# Shaping a helical minibinder against RelE

Our target is the bacterial addiction module toxin RelE: MNFRETKEFENDFKKLNKKFRSLPEDLERLKKLLTKEPLGVGKHFAVLHNSPSLSIVKARLACKYLKNSTSSLRVIYAYHEETKEIELIEFIELYFKSSKAREDFARLQEYLKAHKS

We start from this 74-residue minibinder: MMSLEELKEKAEELVENFETYSKKEAAAFINSVFELADKDPELKKEAFKLASEFSEKMDELRDEAEEAEEAANQ

This is the structural model for those sequences.
């Protein structure tokens, strides 16, 4: 499994890592899970886009400093599958869920346009 | 292509049928939002707002279902 991060995700990660010092460890734990289950399993993973070679997934990221599960971090990632042997996960967005935090649909639409052609 | 009002009705339908809708239906809804936003720039802001509200409501429903499941397994 190959992993990449968009520039926008790297910026999100840098800002949030100042508050959530366990983020590098939390992200590595997620990567290990995604190596086995690229689309995740259960209610913590929501598919935002699905096509034969590309899926966009919103995942909950468990964080050491967020003891209550309802106030957690969210990750948006792309799963690229050109063949069953060539797989790539690219992280697109990272945000802290609050009562009003939402994923960036403009960022998602631009990502899809760049990878559908 | 769905109009903004048709998308609003679809979002309400998916929320009402949260327990039975498929992940493909939810993804198709988001794709329809993107199609409208692309073809009608004047409606782009409203279409993305609708998608955001839908996604937030579905997150709330997922969280509530998880909490109810944990309580049932005490």
């Amino acid at each position: 499994m190959n992993f990449r991060e968009t520039k926008e995700f790297e910026n999100d990660f840098k800002k949030l890592n100042k508050k959530f010092r366990s983020l590098p460890e939390d992200l590595e734990r997620l990567k290990k899970l995604l190596t086995k289950e690229p689309l995740g399993v259960g209610k913590h993973f929501a598919v935002l886009h699905n096509s034969p070679s590309l899926s966009i997934v919103k995942a909950r990221l468990a964080c050491k400093y967020l003891k209550n599960s309802t106030s957690s971090l969210r990750v948006i990632y792309a799963y690229h599958e050109e063949t069953k042997e060539i797989e790539l996960i690219e992280f697109i967005e990272l945000y802290f869920k609050s009562s009003k935090a939402r994923e960036d649909f403009a960022r998602l639409q631009e990502y899809l346009k760049a990878h559908k052609s | 292509m769905m109009s903004l009002e048709e998308l609003k009705e679809k979002a309400e339908e998916l929320v009402e049928n949260f327990e039975t809708y498929s992940k493909k239906e939810a993804a198709a809804f988001i794709n329809s939002v993107f199609e409208l936003a692309d073809k009608d720039p004047e409606l782009k802001k409203e279409a993305f707002k609708l998608a955001s509200e839908f996604s937030e409501k579905m997150d709330e429903l997922r969280d509530e279902a998880e909490e109810a499941e944990e309580a049932a397994n005490q």

Let's look at the site. The binder's second and third helices meet a RelE helix carrying F105, L108 and L112. Nearby, RelE offers a strand bearing H49 and a positively charged patch that includes K58, R60, R74, K97 and R102. Nothing here is measured: every structure and every effect on binding is a computed prediction.

## Around RelE's F105 and the basic patch

Round one sets I to Y at position 30 and K to E at position 44 against the starting design, and the predicted advantage goes to the variant. Binder I30 touches RelE's F105; the larger tyrosine also reaches RelE's L48, while binder K23, A27 and N31 gain contacts. Position 44 only grazes RelE's Q109 either way. Fuller packing may explain the gain, and both mutations carry forward.

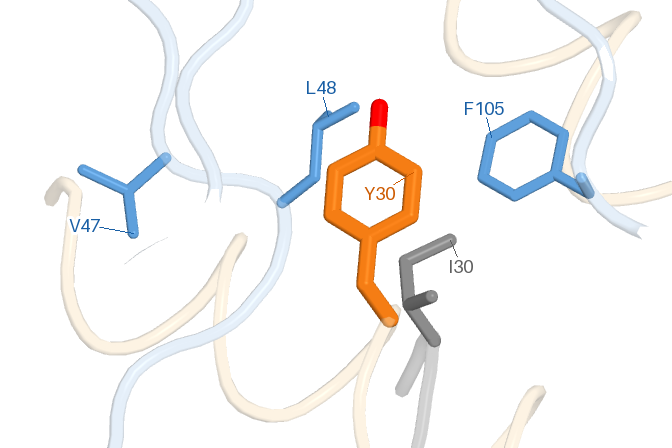
I to Y at position 30 beside RelE's V47, L48 and F105, with the old side chain gray, the new one orange and target residues blue. Dashes in these pictures mark polar contacts in a single prediction; the text follows the consensus of the predictions, so the two can differ.

For round two, consider F to S at position 48, D to E at 59, R to A at 62 and D to M at 63, which together worsen predicted binding. Serine keeps RelE's F105 but lets go of its A106 and Q109. Alanine drops a hydrogen bond to the target's K43 backbone, and methionine trades salt bridges for contact with its T70. Those losses may outweigh binder E59's new bridge to RelE's K97.

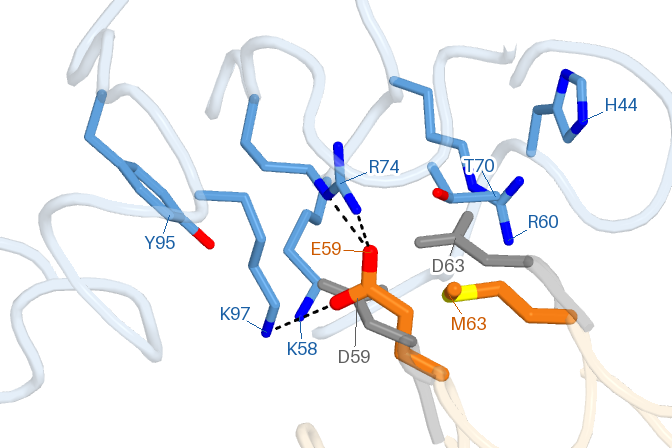
D to E at position 59 and D to M at 63, with RelE's K58, T70, R74 and K97.

Once we change D to E at position 38, F to L at 48 and E to D at 53, the binder is expected to grip about as tightly as the best design so far. Binder D53 gains a salt bridge to RelE's R102, but position 38 loses its bridge to the target's K113, and leucine misses the target's A106. The effects may cancel, and we keep round one's design.

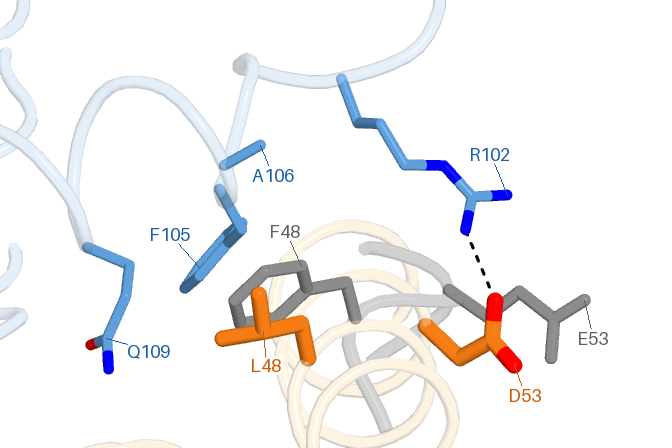
F to L at position 48 and E to D at 53, with RelE's R102, F105, A106 and Q109.

Round four makes Y to F at position 30, D to Q at 59 and R to L at 62, and predicted affinity goes down. The binder cannot be placed reliably, so we have no new contacts to read. Neutralizing D59, which pairs with RelE's K58 and R74, is one plausible cost.

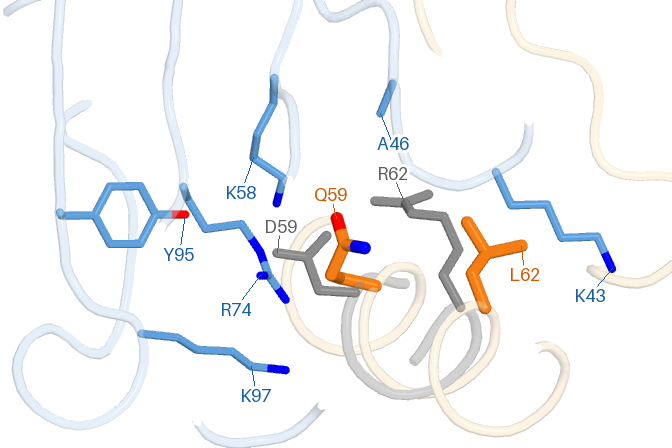
D to Q at position 59 and R to L at 62, with RelE's K43, K58 and R74.

Taken as a set, round five's N to W at position 31, E to D at 60, D to H at 63 and E to M at 70 appear to disfavor modelled binding. Tryptophan lies against RelE's H49 without asparagine's hydrogen bond, and binder K23 and A27 lose contacts, perhaps displaced by its bulk. Histidine gives up bridges to the target's R74 and K97, although binder D60 picks up the latter.

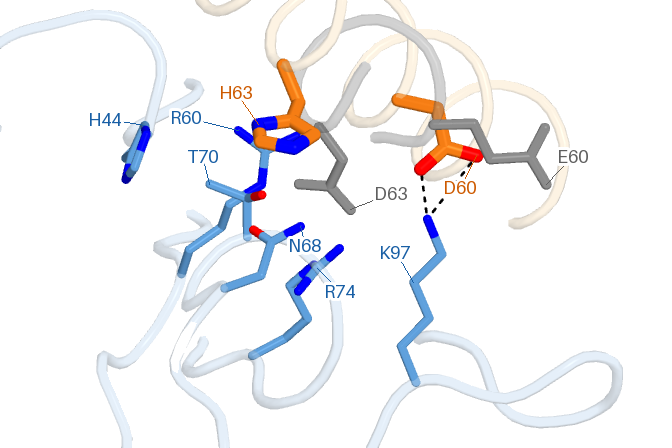
D to H at position 63 and E to D at 60, with RelE's R60, T70, R74 and K97.

## Beside RelE's R102

Round six combines F to L at position 48, S to A at 52 and E to D at 53. Against the best design so far, it wins on predicted affinity by a wide margin. Alanine rests on RelE's R102 and F105 as serine does, binder D53 bridges to that arginine, and binder E44 replaces D38 as partner to RelE's K113.

Recall that round three shares the mutations at 48 and 53. That points to alanine, whose methyl may suit an aromatic neighbor better than a hydroxyl does, though that round's mutation at 38 clouds the comparison. We keep all three.

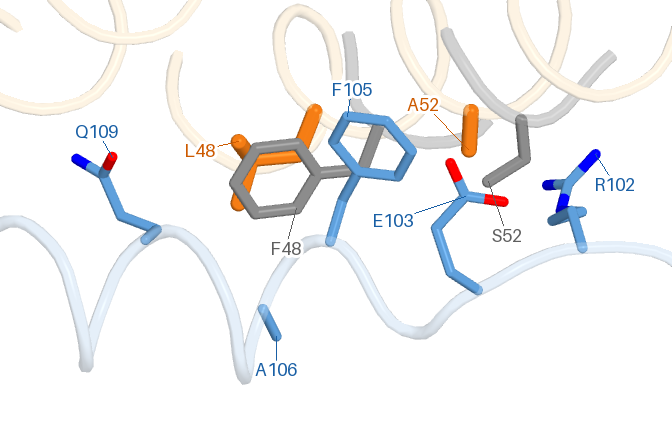
F to L at position 48 and S to A at 52, with RelE's R102, F105 and Q109.

Now weigh Y to F at position 30, D to N at 38, D to R at 53 and E to L at 56 against the best design so far: a large predicted advantage to the design we already have. Binder positions 53 and 56 both lose their salt bridges to RelE's R102, a likely cost, and the ring at 30 slips off RelE's V47.

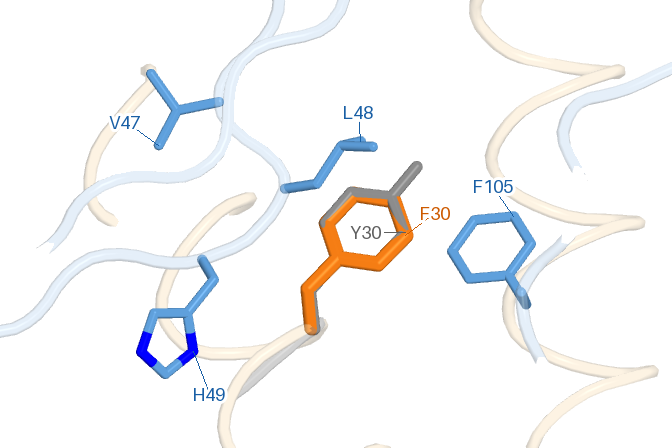
Y to F at position 30, with RelE's V47, L48 and F105.

In round eight, consider A to G at position 51, A to S at 52 and R to A at 62, which worsen computed binding. Glycine nearly loses touch with RelE's F105, serine adds a hydrogen bond to its R102, and alanine removes a positive charge near its K58. These contacts don't readily explain the decline.

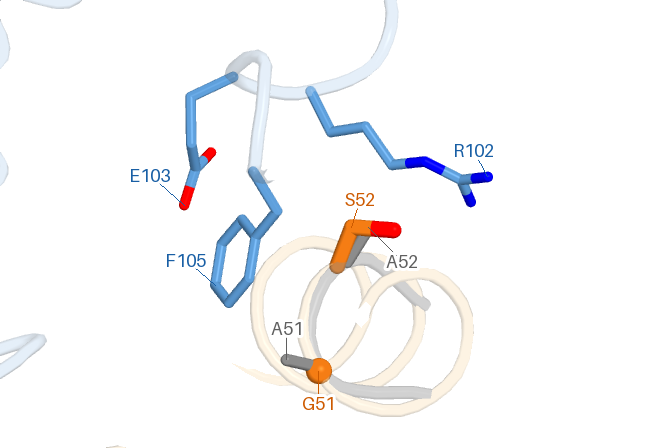
A to S at position 52 and A to G at 51, with RelE's R102, E103 and F105.

## RelE's hydrophobic helix and the neighboring strand

Once round nine changes F to V at position 34, E to I at 44, D to S at 53 and E to D at 67, the predicted grip is far looser. No dependable complex emerges. Binder F34 spans RelE's F105, L108, Q109 and L112, a surface valine is probably too small to cover, and the acids facing the target's K113 and R102 go too.

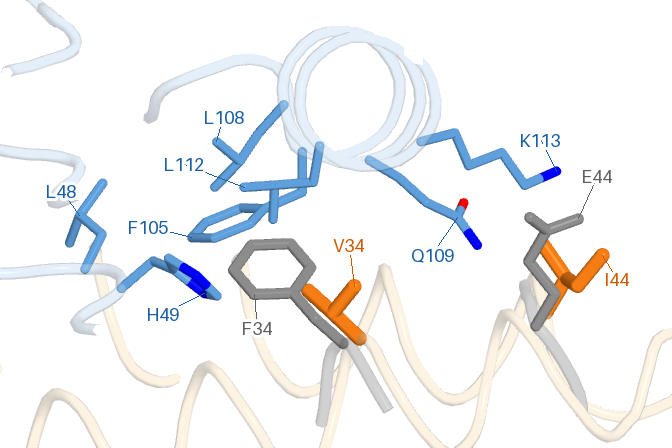
F to V at position 34 and E to I at 44, with RelE's F105, L108, L112 and K113.

Round ten makes only A to E at position 51, and predicted affinity falls sharply. Alanine sits directly against RelE's F105. The new arrangement is uncertain, but a long, charged side chain probably fits badly against that ring.

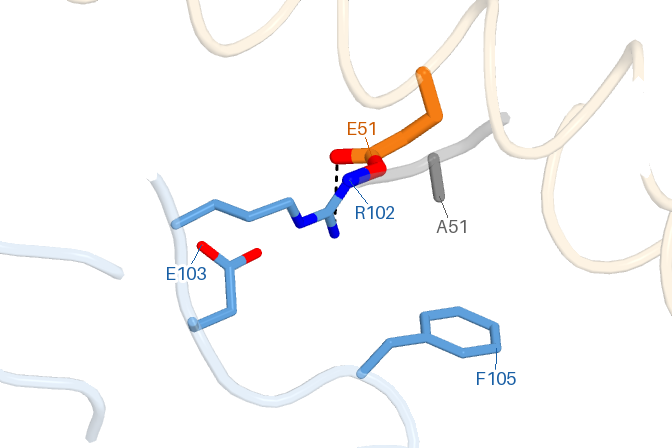
A to E at position 51, with RelE's R102, E103 and F105.

Taken together, Y to M at position 30, N to T at 31, A to Q at 52 and E to F at 66 appear strongly to disfavor modelled binding. Threonine preserves asparagine's contacts, but methionine misses RelE's V47, and phenylalanine forfeits the hydrogen bond to its H44 and the bridge to its R60. Glutamine hydrogen-bonds to the target's R102, yet may crowd the site.

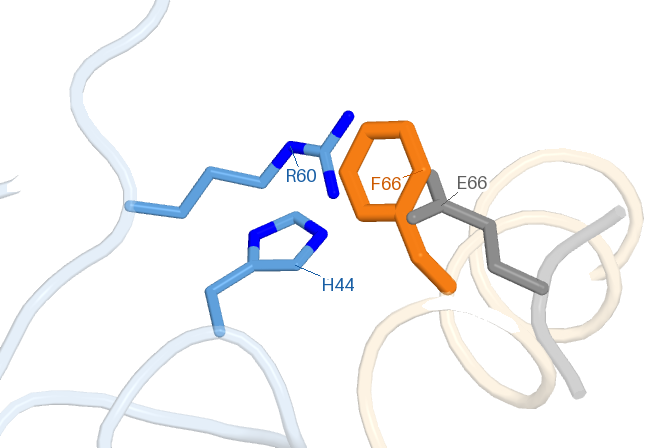
E to F at position 66, with RelE's H44 and R60.

Against the best design so far, round twelve's A to N at position 52 loses heavily on predicted affinity. Asparagine still touches RelE's R102 and F105, while binder E56 leaves the target's A101. So modest a shift hardly explains the loss, but this spot may tolerate extra size and polarity poorly.

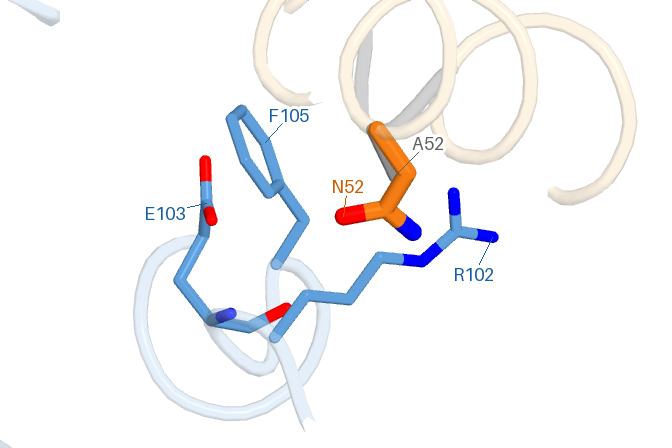
A to N at position 52, with RelE's R102, E103 and F105.

Round thirteen pits N to D at position 31, L to Y at 48 and E to L at 56 against the best design so far, which holds a large predicted advantage. The variant's placement is unresolved. Possible costs include disturbing binder N31's hydrogen bonds to RelE's H49 and N50, and removing an acid beside its R102.

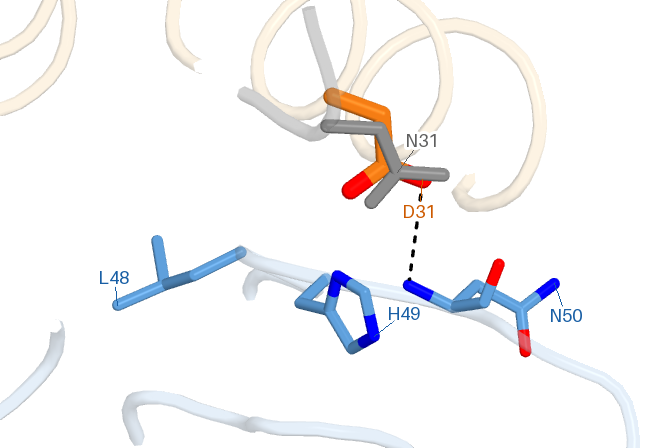
N to D at position 31, with RelE's L48, H49 and N50.

Next, consider N to E at position 31 with A to L at 52, which greatly worsen predicted binding. Glutamate loses asparagine's hold on the RelE strand. Leucine shifts from the target's R102 toward its E103 and D104, and binder D53 loses its bridge. Hydrophobicity alone seems insufficient at 52, though either mutation could be responsible.

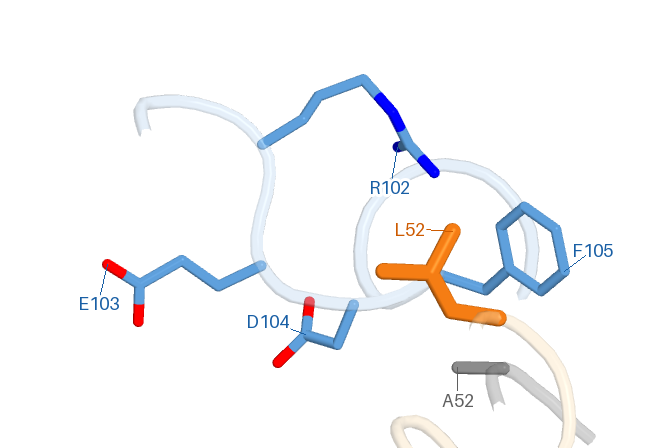
A to L at position 52, with RelE's R102, E103, D104 and F105.

## Along the binder's third helix

Once A to G at position 51 is made alone, the binder is predicted to grip more tightly, and we keep it. Contact with RelE's F105 fades here, while binder A37 and E44 gain hydrogen bonds to its Q109. Glycine usually costs helix stability, but removing the methyl may let the partners settle together. Round eight's decline therefore seems to involve its mutations at 52 or 62.

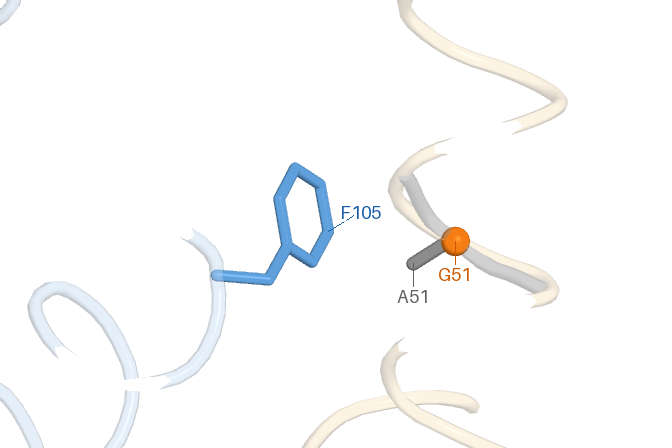
A to G at position 51, with RelE's F105.

Round sixteen makes E to A at position 9, E to D at 16, R to S at 62 and D to I at 63, and predicted affinity goes up. Positions 9 and 16 make no lasting target contact. Serine removes a positive charge near RelE's K58 and hydrogen-bonds to its R60. Isoleucine exchanges bridges to the target's R74 and K97 for contact with its T70. Reduced repulsion may help, but no mutation is isolated, and all four stay.

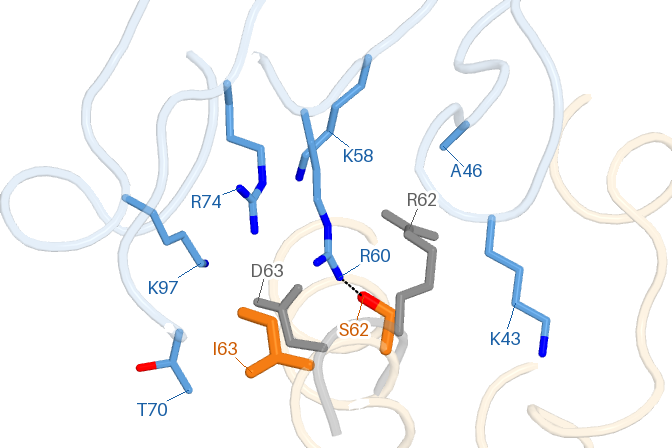
D to I at position 63 and R to S at 62, with RelE's K58, R60, T70 and R74.

## The whole interface

That gives our best design overall, predicted to bind far better than the start: MMSLEELKAKAEELVDNFETYSKKEAAAFYNSVFELADKDPELEKEALKLGADFSEKMDELSIEAEEAEEAANQ

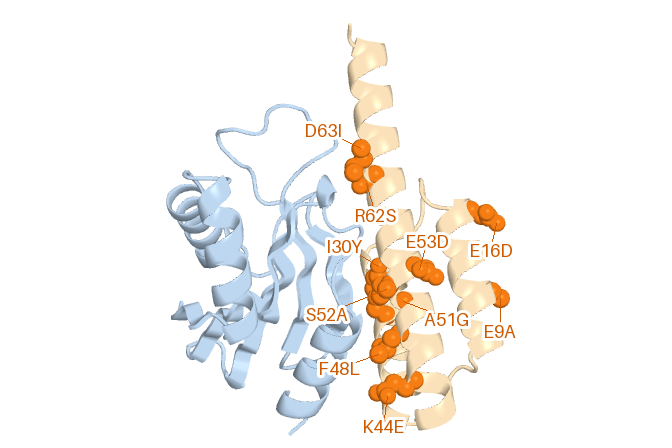
The final complex, with RelE pale blue, the binder pale orange and side chains that differ from the start as orange spheres.

So what does RelE want? The predictions favor surrounding its F105 with large hydrophobic side chains, binder Y30, F34 and L48, alongside very small residues, G51 and A52. Binder K23 and N31 add hydrogen bonds along the neighboring loop and strand.

They also favor well-placed acids: binder D53 and E56 facing RelE's R102, D59 facing its K58 and R74, and E66 facing its R60. Binder positions 62 and 63 can be uncharged, as serine and isoleucine.

The clearest things to avoid are glutamate at binder position 51 and asparagine at 52, each predicted to be very costly alone. Combined mutations add more tentative warnings against other large residues at 52, shrinking F34, putting an acid or a bulky ring at 31, and removing the acids around RelE's R102.